Biochemist: The target is a TfoX N-terminal domain-containing protein from Chloroflexota, and the binder is a 68-residue minibinder. The structures here are computed, and so is the direction of every change in binding; no measurement has confirmed any of it.
Target sequence: MPEMPKFTKSSAEVVERFRAALDRHAAPDLVLKPMFGYQCAWINGNMATGLFADEWWVRVSEPDRDALLALPGAHPFEPMPGRSMGRYVVLPPDVAAGTADLDAWLTKAFEFTRSMPPKVK
Starting binder, our first reference: QIDPDALRMFAGRVRRALAGRHPARRRRLADKLDRGELSADEIEEILRRAAERSPTYRRMLRDFRRMR

Co-folded model of the target and the binder:
């Protein structure tokens, strides 16, 4: 039985790394808006990237998802076990811990999210 | 009204918030959650009841209201 199931907090280290990455990618349309206690970055009302516990996911185009999933350590994002969320992929830990590869994947996530229809309120 | 992907991402937390409800109501609400049939008002009520006894759910309720 897992000891820390659904409410595991993100570590301070990964939160700081996430915020630093958003600062590097700062733009008027990129909004940091926490979601249920986890960091999440939004573009025009669509989620682009975020944290789920210590996992750092990105939302990318289908070709980029296939390319990312081919890397060791990447896996489909499954916040509910057995149910992957389409174009959401958890970054390999070594990518999430780096800078150049991380920034390259974040650029792809932001480009994809910018291509999506904005959410209307 | 709610981003469907955001709800899917956190459906497990919503389901857990049903603990402590009367069993018949818990089953009905859980079934609606699994079918994606809960309205934003129903989700807020679920979170509000859980928030009465839990700081974690108070934070979730606040975040949910900001997403609506």
């Amino acid at each position: 039985m897992p000891e820390m199931p659904k409410f595991t907090k993100s570590s301070a280290e990964v939160v700081e790394r996430f915020r630093a990455a958003l600062d590097r990618h700062a733009a008027p349309d990129l909004v940091l808006k926490p979601m249920f206690g986890y960091q999440c970055a939004w573009i025009n009302g669509n989620m682009a990237t975020g944290l789920f516990a210590d996992e750092w996911w990105v939302r990318v185009s289908e070709p980029d998802r296939d390319a990312l999933l081919a890397l060791p350590g990447a896996h489909p994002f499954e916040p509910m076990p057995g149910r992957s969320m389409g174009r959401y992929v958890v970054l390999p830990p070594d990518v999430a811990a780096g800078t150049a590869d991380l920034d390259a994947w974040l650029t792809k996530a932001f480009e994809f999210t910018r291509s999506m229809p904005p959410k209307v309120k | 009204q709610i981003d469907p992907d955001a709800l899917r991402m956190f459906a497990g937390r919503v389901r857990r918030a049903l603990a402590g409800r009367h069993p018949a109501r818990r089953r009905r609400l859980a079934d609606k959650l699994d079918r994606g049939e809960l309205s934003a008002d129903e989700i807020e009520e679920i979170l509000r009841r859980a928030a009465e006894r839990s700081p974690t759910y108070r934070r979730m309720l606040r975040d949910f209201r900001r997403m609506r």
Take the double mutant Asp5 to Val plus Arg16 to Glu, both on helix 1. Is the target predicted to be bound less tightly after these mutations?

Structural biologist: Yes, less tightly, by prediction. In the reference, binder Asp5 forms a salt bridge with target Arg59, hydrogen-bonds to Tyr88 and touches Met85, while Arg16 rests against Phe7. The mutant can't be placed reliably on the target, so its new contacts can't be read. Valine has no charge to offer Arg59, which may contribute, but the two mutations aren't separated. The reference stays.

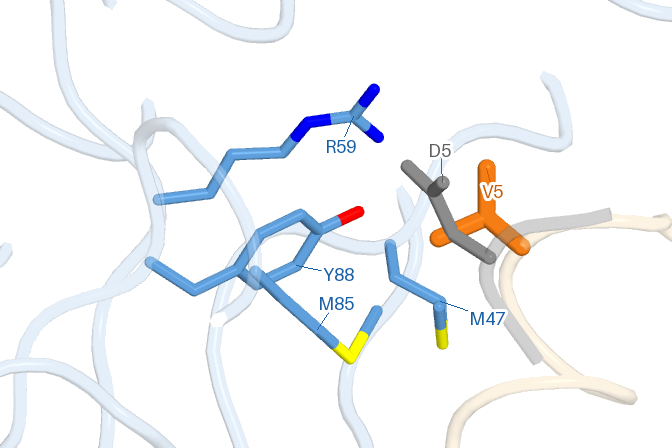
Asp5 to Val, with the old side chain in gray, the new one in orange and the target's Met47, Arg59, Met85 and Tyr88 in blue. Only one of the repeated predictions is pictured each time, with dashes for its possible hydrogen bonds; a bond that most other predictions lack is treated as absent in the text.

Biochemist: Next, Arg13 to Gln, also on helix 1. With respect to the target, is this mutant expected to bind more tightly than the reference?

Structural biologist: Yes, it is predicted to bind more tightly, and it becomes the reference. The local contacts don't explain why. Arg13 lies against target Phe7 and Tyr38 and hydrogen-bonds to Tyr38 and to the backbone of Phe36; Gln13 only grazes Phe7, Tyr38 and Phe52. Elsewhere, binder Val14 now reaches Phe36 and Arg16 reaches Lys6. Perhaps a smaller, uncharged side chain sits more easily in this aromatic patch.

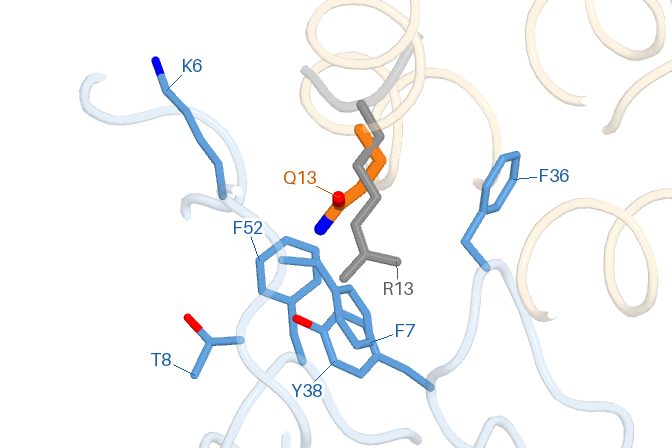
Arg13 to Gln, shown with target residues Lys6, Phe7, Thr8, Phe36, Tyr38 and Phe52.

Biochemist: Now Arg15 to Tyr on helix 1. Does the mutant bind the target more tightly than the reference does, according to the model?

Structural biologist: Yes, more tightly, the model says, and the mutation is carried forward. Arg15 has no lasting contact with the target, whereas Tyr15 settles against Met1, Met4 and Met80. A large aromatic ring plausibly suits this methionine-rich spot better than a charged chain. Binder Asp34 also gains a salt bridge with target Arg83.

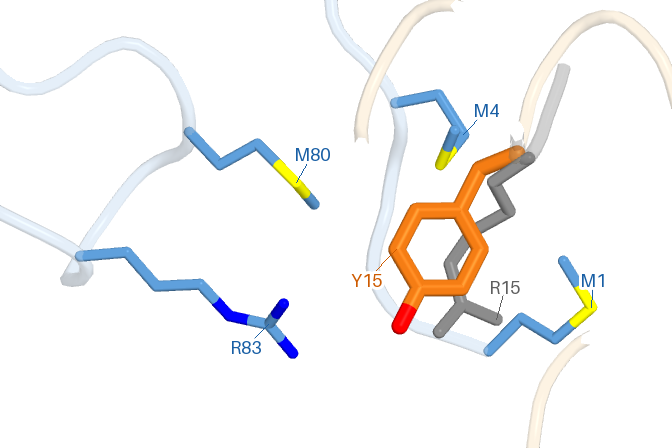
Arg15 to Tyr, shown with target residues Met1, Met4, Met80 and Arg83.

Biochemist: What if that Tyr15 becomes Asp? Will the target be bound less tightly in the predictions?

Structural biologist: Yes, less tightly, as modelled, so Tyr15 stays. Asp15 makes only a slight touch on Met4 and gives up Met1 and Met80. Binder Gln13 also loses Phe36, and Arg16 loses Phe7. The likely reason is that aspartate is small and charged, a poor partner for methionines.

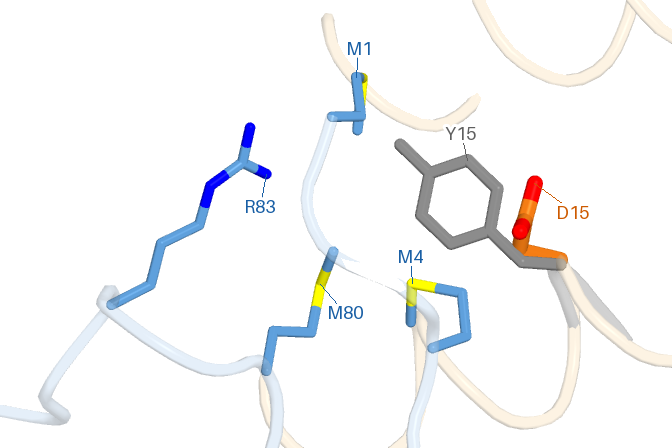
Tyr15 to Asp, shown with target residues Met1, Met4, Met80 and Arg83.

Biochemist: Consider Arg8 to Ile together with Gln13 back to Arg, both on helix 1. Does this double mutant come out as a tighter binder than the reference?

Structural biologist: No; binding is predicted to be weaker, and the reference is unchanged. Arg8 hydrogen-bonds to the backbone of target Ser84 and touches Met85; Ile8 keeps only Met85. Arg13 actually gains contacts, with Phe7, Tyr38 and Phe52, plus a hydrogen bond to the backbone of Phe36. But the whole binder shifts, and Met9 loses Phe52. Isoleucine's inability to replace the hydrogen bond may matter, though the pair can't be split.

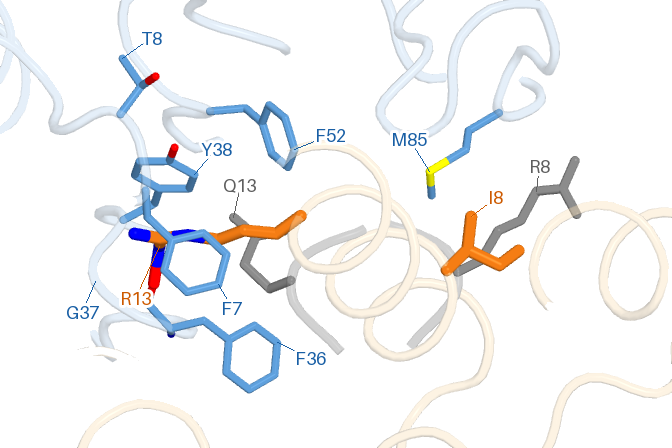
Arg8 to Ile and Gln13 to Arg, shown with target residues Phe7, Thr8, Phe36, Gly37, Tyr38, Phe52 and Met85.

Biochemist: Then Val14 to Leu on helix 1 with Leu47 to Phe on helix 3. Is this mutant predicted to bind more tightly than the reference does?

Structural biologist: No, less tightly, on the computed ranking, and neither mutation is kept. Val14 sits against target Phe36, and Leu14 loses that contact. Phe47 holds on to Phe36, just as Leu47 does. Binder Gln13 and Arg16 lose Phe36 and Phe7 respectively. Leucine's different shape may fit less well beside Phe36, but the share of each mutation is unknown.

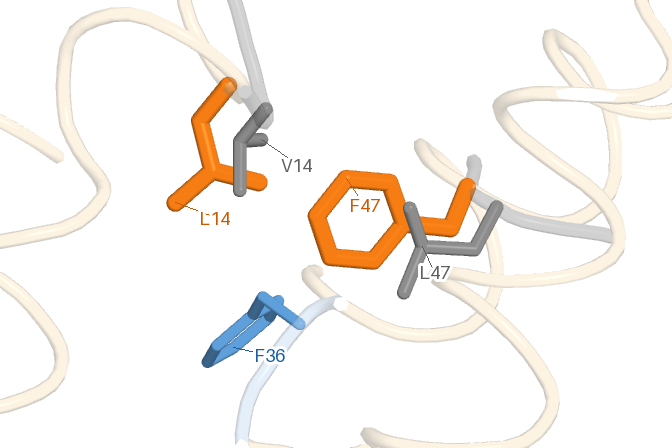
Val14 to Leu and Leu47 to Phe, shown with target residue Phe36.

Biochemist: A triple mutant: Tyr15 to Glu on helix 1, with Arg59 to Ser and Asp63 to Ile on helix 4. Should we expect the target to be bound less tightly?

Structural biologist: Yes, much less tightly, by prediction; the reference stays. Glu15 keeps Met80 but loses Met1 and Met4. Arg59 only brushes Gly37, and Ser59 has no steady contact. Asp63 touches Pro34 and Met35 and hydrogen-bonds to the backbone of Gly37; Ile63 merely grazes Phe36. The binder also shifts. Isoleucine can't make Asp63's hydrogen bond, a plausible part of the loss, but nothing here isolates it.

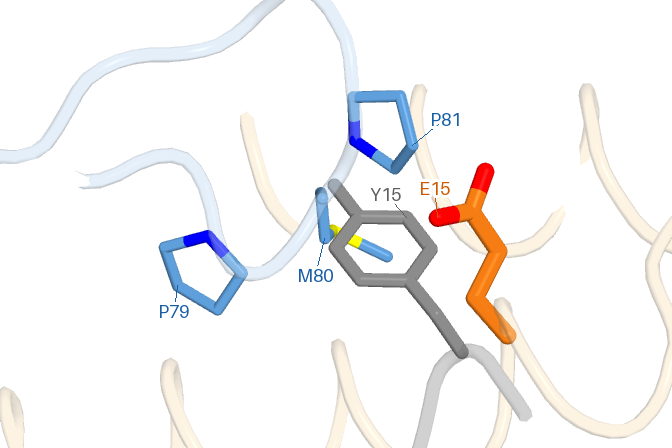
Tyr15 to Glu, shown with target residues Pro79, Met80 and Pro81, the old binder laid onto the new pose.

Biochemist: Phe10 to His on helix 1, plus Arg59 to Glu on helix 4. Relative to the reference, does this mutant bind the target more tightly in the model?

Structural biologist: Yes, it is predicted to bind more tightly, and both mutations are carried forward. The contacts say little about why: His10 meets the same Met35, Phe36, Tyr38 and Phe52 as Phe10 did. Glu59 lightly touches Lys9 as well as Gly37, so opposite charges might help a little. Which mutation matters more is unresolved.

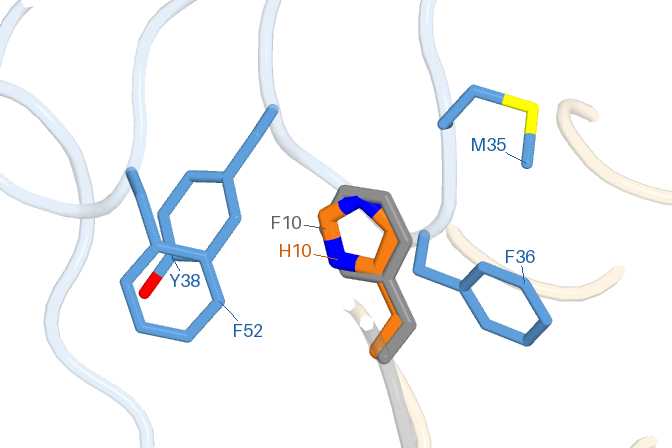
Phe10 to His, shown with target residues Met35, Phe36, Tyr38 and Phe52.

Biochemist: Ala11 to Gly, on helix 1: does the mutant bind the target more tightly than the reference, as predicted?

Structural biologist: No, less tightly, the predictions say, so Ala11 stays. Ala11 has just a slight touch on target Met80, and Gly11 has none. Binder Tyr15 also loses a hydrogen bond to Arg83. Glycine lacks alanine's methyl group, which could account for the lost touch, though so small a contact hardly explains the whole result.

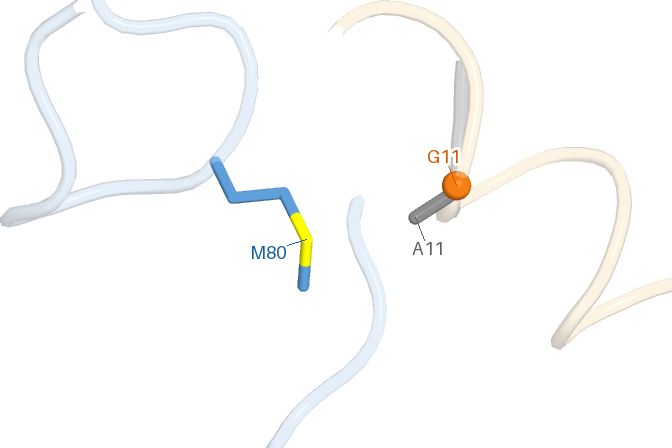
Ala11 to Gly, shown with target residue Met80.

Biochemist: Ala6 to Leu, near the start of helix 1. Will the target be bound less tightly, by prediction?

Structural biologist: No, about equally tightly, as computed, and the reference is kept. Leu6 adds Trp42 to the Met35 and Met47 contacts of Ala6. Meanwhile binder His10 loses Met35, and Asp63 loses both Met35 and its hydrogen bond to the backbone of Gly37. The larger side chain's gain may simply be offset by those losses.

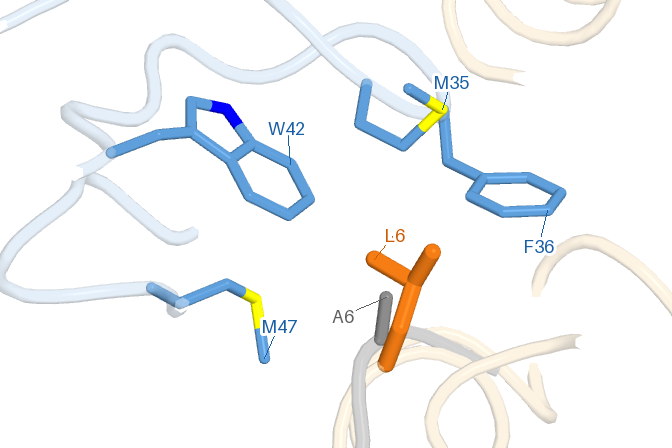
Ala6 to Leu, shown with target residues Met35, Phe36, Trp42 and Met47.

Biochemist: Ala6 to Val, then, paired with Met67 to Asn on helix 4. Is this double mutant predicted to be the tighter binder?

Structural biologist: Yes, tighter, by prediction, and it becomes the reference. Val6 touches Trp42 as well as Met35 and Met47. Met67 contacts only Met35; Asn67 keeps that, lies against Lys33, and hydrogen-bonds to Lys33 and to the backbone of Pro34. Asparagine's polar side chain can make bonds that methionine's cannot, but the pair doesn't show which mutation brings the gain.

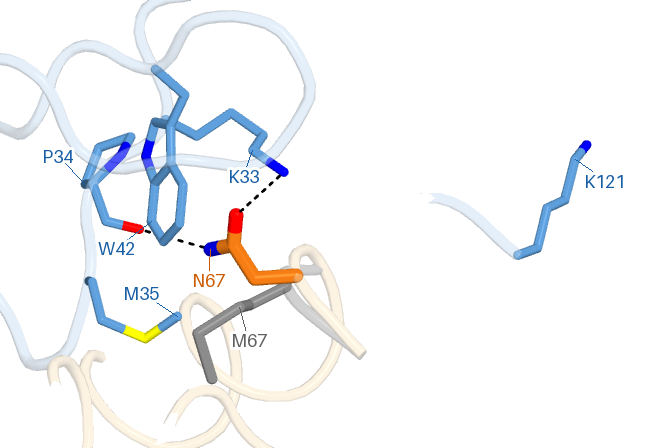
Met67 to Asn, shown with target residues Lys33, Pro34, Met35, Trp42 and Lys121.

Biochemist: Another triple: Val14 to Ile on helix 1, with Thr56 to Arg and Met60 to Ile on helix 4. Does it bind the target more tightly than the reference does, in the model?

Structural biologist: Yes, more tightly, as modelled, and all three mutations are carried forward. Ile14 keeps Val14's contact with Phe36. Thr56 touches Phe7, whereas Arg56 lies against Lys9 and Gly37 and hydrogen-bonds to the backbone of Gly37. Ile60 keeps Phe36 but gives up Phe7. Arginine's length and polarity may help it reach that backbone, though the credit can't be divided.

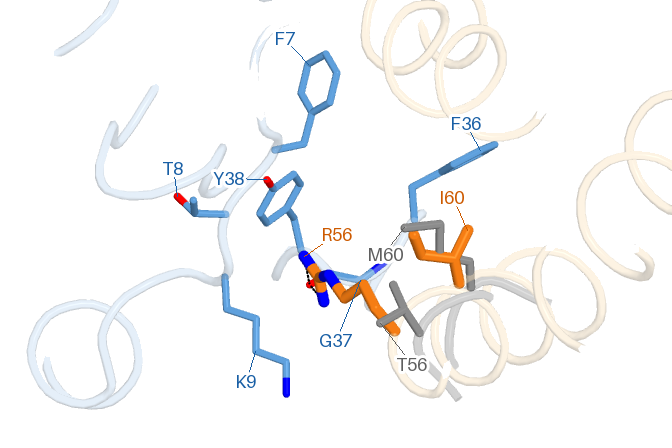
Thr56 to Arg and Met60 to Ile, shown with target residues Phe7, Thr8, Lys9, Phe36, Gly37 and Tyr38.

Biochemist: Asp3 to Trp, in the loop before helix 1. Is the target expected to be bound less tightly?

Structural biologist: Yes, much less tightly, according to the predictions, so Asp3 stays. Asp3 forms a salt bridge with target Lys119, and Trp3 finds no steady contact at all. Binder Gln13 also loses Tyr38 and its hydrogen bond to the backbone of Phe36. Tryptophan has no negative charge to pair with Lys119, the likeliest reason.

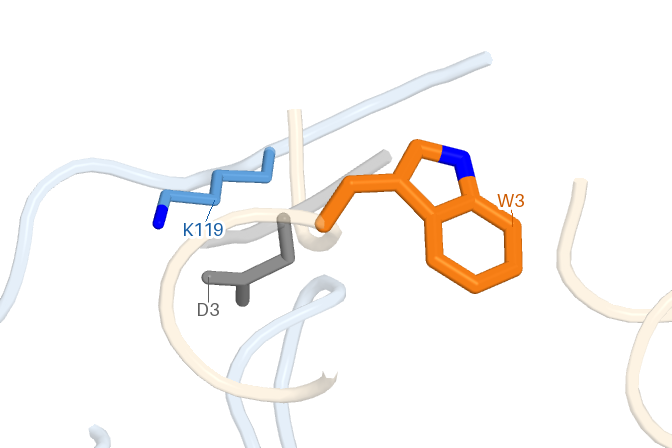
Asp3 to Trp, shown with target residue Lys119.

Biochemist: Arg8 to Gln on helix 1 with Asp34 to Tyr on helix 2. Does this mutant bind more tightly than the reference, by prediction?

Structural biologist: No, predicted binding is essentially unchanged, and the reference is kept. Gln8 preserves both the hydrogen bond to the backbone of Ser84 and the Met85 contact. Tyr34 trades Asp34's salt bridge with Arg83 for a contact with Met1. Glutamine is polar and evidently long enough to stand in for arginine here, which may be why little changes.

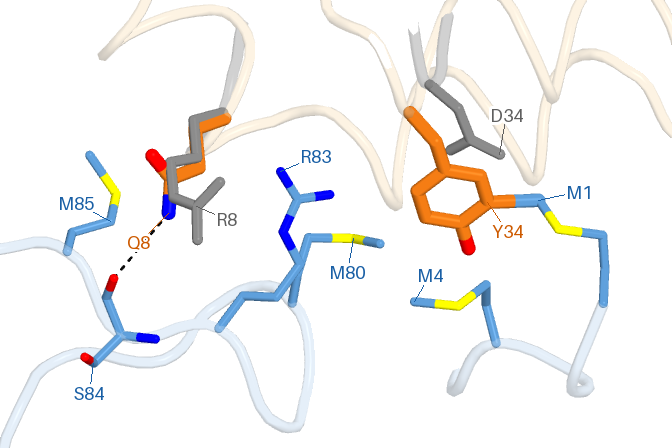
Arg8 to Gln and Asp34 to Tyr, shown with target residues Met1, Met4, Met80, Arg83, Ser84 and Met85.

Biochemist: Back to helix 1, with Tyr15 to Trp. Does the mutant bind the target more tightly than the reference in these predictions?

Structural biologist: No, less tightly, as computed, and Tyr15 remains. Tyr15 touches Met4 and Met80 and hydrogen-bonds to Arg83; Trp15 keeps only Met4. Binder Gln13, Arg16 and Arg56 each lose a contact too. Tryptophan is aromatic but bulkier and lacks tyrosine's hydroxyl, so aromaticity alone seems not to be enough.

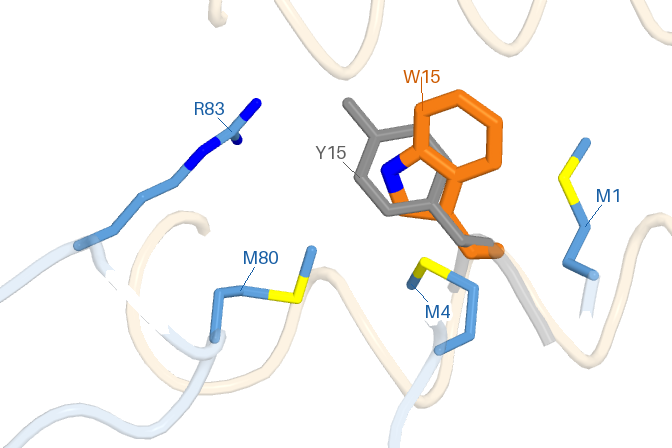
Tyr15 to Trp, shown with target residues Met1, Met4, Met80 and Arg83.

Biochemist: Arg8 to Ser and Ile14 to Tyr, both on helix 1. Will the target be held less tightly, by prediction?

Structural biologist: Yes, much less tightly, the model indicates; neither mutation is kept. Ser8 still touches Met85 but loses the hydrogen bond to the backbone of Ser84. Tyr14 keeps Phe36, while binder Gln13 loses Tyr38. Serine is probably too short to replace arginine, though Tyr14 may share the blame.

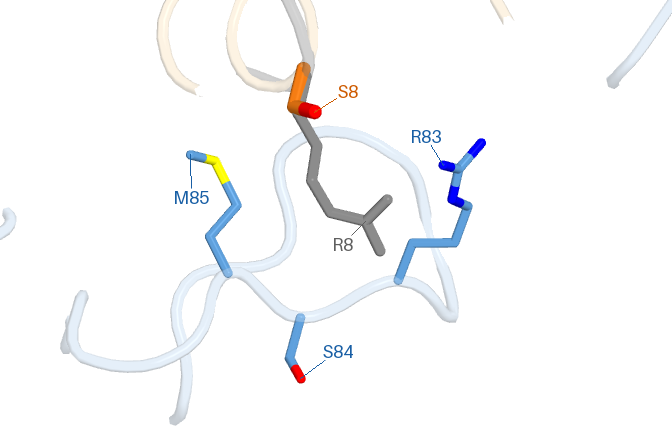
Arg8 to Ser, shown with target residues Arg83, Ser84 and Met85.

Biochemist: Asn67 back to Met, on helix 4. Measured against the reference, is this mutant predicted to bind more tightly?

Structural biologist: No, there is essentially no predicted change, and the reference keeps Asn67. Met67 retains Met35 and the hydrogen bond from its own backbone to Lys121, but loses Lys33 and the bond to the backbone of Pro34. Methionine's greasy contact may compensate for the lost polar ones. Asn67 therefore looks optional in this background.

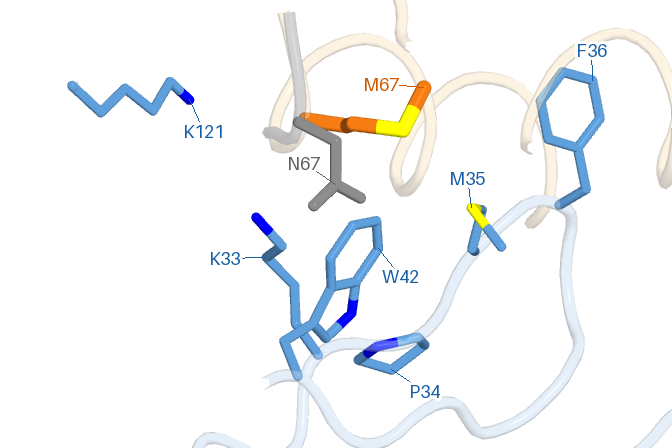
Asn67 to Met, shown with target residues Lys33, Pro34, Met35, Phe36, Trp42 and Lys121.

Biochemist: His10 back to Phe and Ala11 to Glu on helix 1, with Leu47 to Phe on helix 3. Does this triple mutant bind more tightly than the reference does, by prediction?

Structural biologist: No, much less tightly, by prediction, and the reference stands. Phe10 and Phe47 keep the contacts of the residues they replace. Glu11 even gains Met80 and a salt bridge with Arg83. Against that, binder Arg56 loses Lys9 and its hydrogen bond to the backbone of Gly37, and Gln13 loses Tyr38. These losses hardly explain so large a drop, and no single mutation can be blamed.

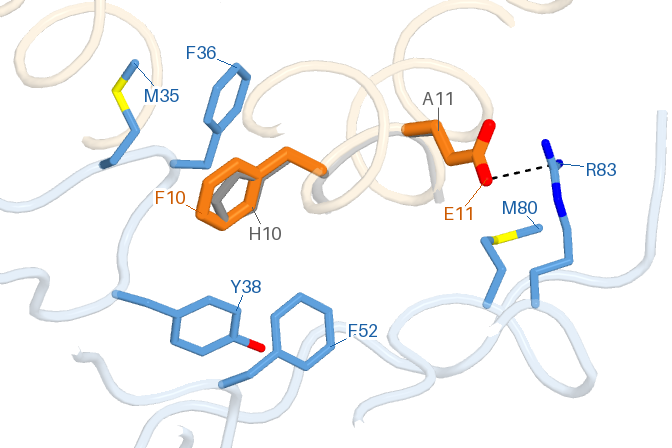
His10 to Phe and Ala11 to Glu, shown with target residues Met35, Phe36, Tyr38, Phe52, Met80 and Arg83.

Biochemist: Met9 to Leu on helix 1, with Ala30 to Thr on helix 2. Is the target predicted to be bound less tightly?

Structural biologist: Yes, less tightly, by prediction, so the reference stays. Leu9 keeps Met47, Phe52, Trp57, Phe77 and Met85 but loses Tyr88. Thr30 firms up a slight touch on Met1, while binder His10 loses Phe52. Leucine's shorter reach may leave the pocket less well filled, though the pair isn't separated.

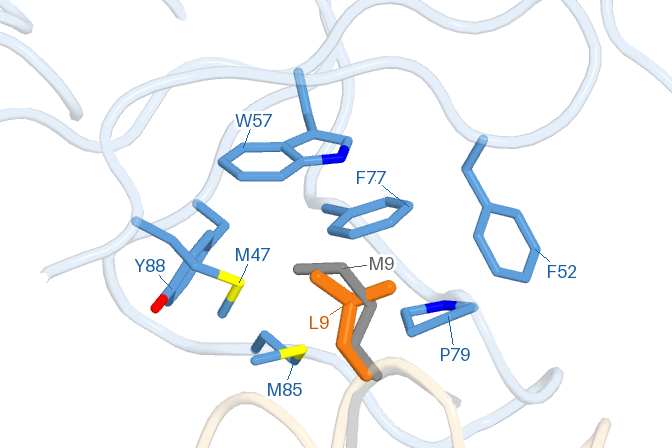
Met9 to Leu, shown with target residues Met47, Phe52, Trp57, Phe77, Pro79, Met85 and Tyr88.

Biochemist: So which design is the overall best?

Structural biologist: The current reference, predicted to bind far more tightly than the start. It carries Val6, His10, Gln13, Ile14, Tyr15, Arg56, Glu59, Ile60 and Asn67.
Final binder: QIDPDVLRMHAGQIYRALAGRHPARRRRLADKLDRGELSADEIEEILRRAAERSPRYREILRDFRRNR

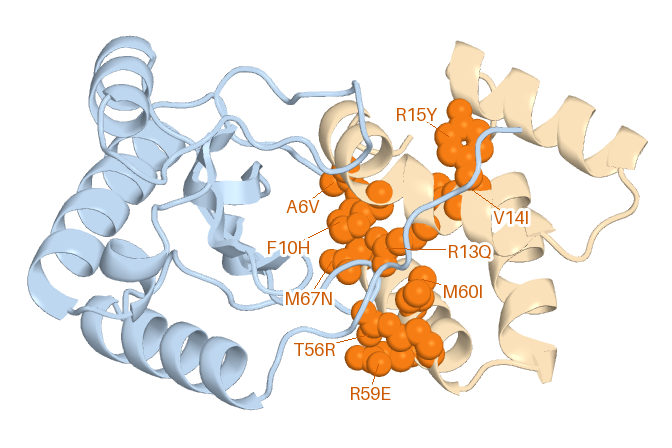
The whole final complex, with the target in pale blue, the binder in pale orange and the side chains that differ from the start as orange spheres.

Biochemist: What does this target want from a binder?

Structural biologist: The predictions favor a greasy helix 1 framed by well-placed polar groups. Met9 fills the pocket of Met47, Phe52, Trp57, Phe77, Met85 and Tyr88, and leucine there appears only in a weaker pair. Position 6 accepts aliphatic side chains: valine is in the best design, and leucine is neutral against alanine. Beside Phe36, position 14 has isoleucine in a winning combination, but leucine and tyrosine only in losing ones.

Position 15 is the clearest lesson: tyrosine beats arginine, aspartate and tryptophan in single mutations. Position 13 favors neutral glutamine over arginine, even though arginine makes more contacts. Ala11 is best left alone, since glycine is weaker and glutamate appears in a much weaker triple.

For charge, keep Asp3 opposite Lys119 and, less certainly, Asp5 opposite Arg59. Position 8 seems to need a polar side chain long enough to reach the backbone of Ser84: arginine or glutamine, rather than isoleucine or serine. On helix 4, Asp63 and Arg56 both bond to the backbone of Gly37 and look worth keeping, though neither is tested alone. Position 67 tolerates asparagine or methionine.

What to avoid is losing the acidic partners, putting a charge at position 15, or judging a mutation by its contacts alone. Glu11 gains a salt bridge, yet its mutant is still predicted to bind much less tightly.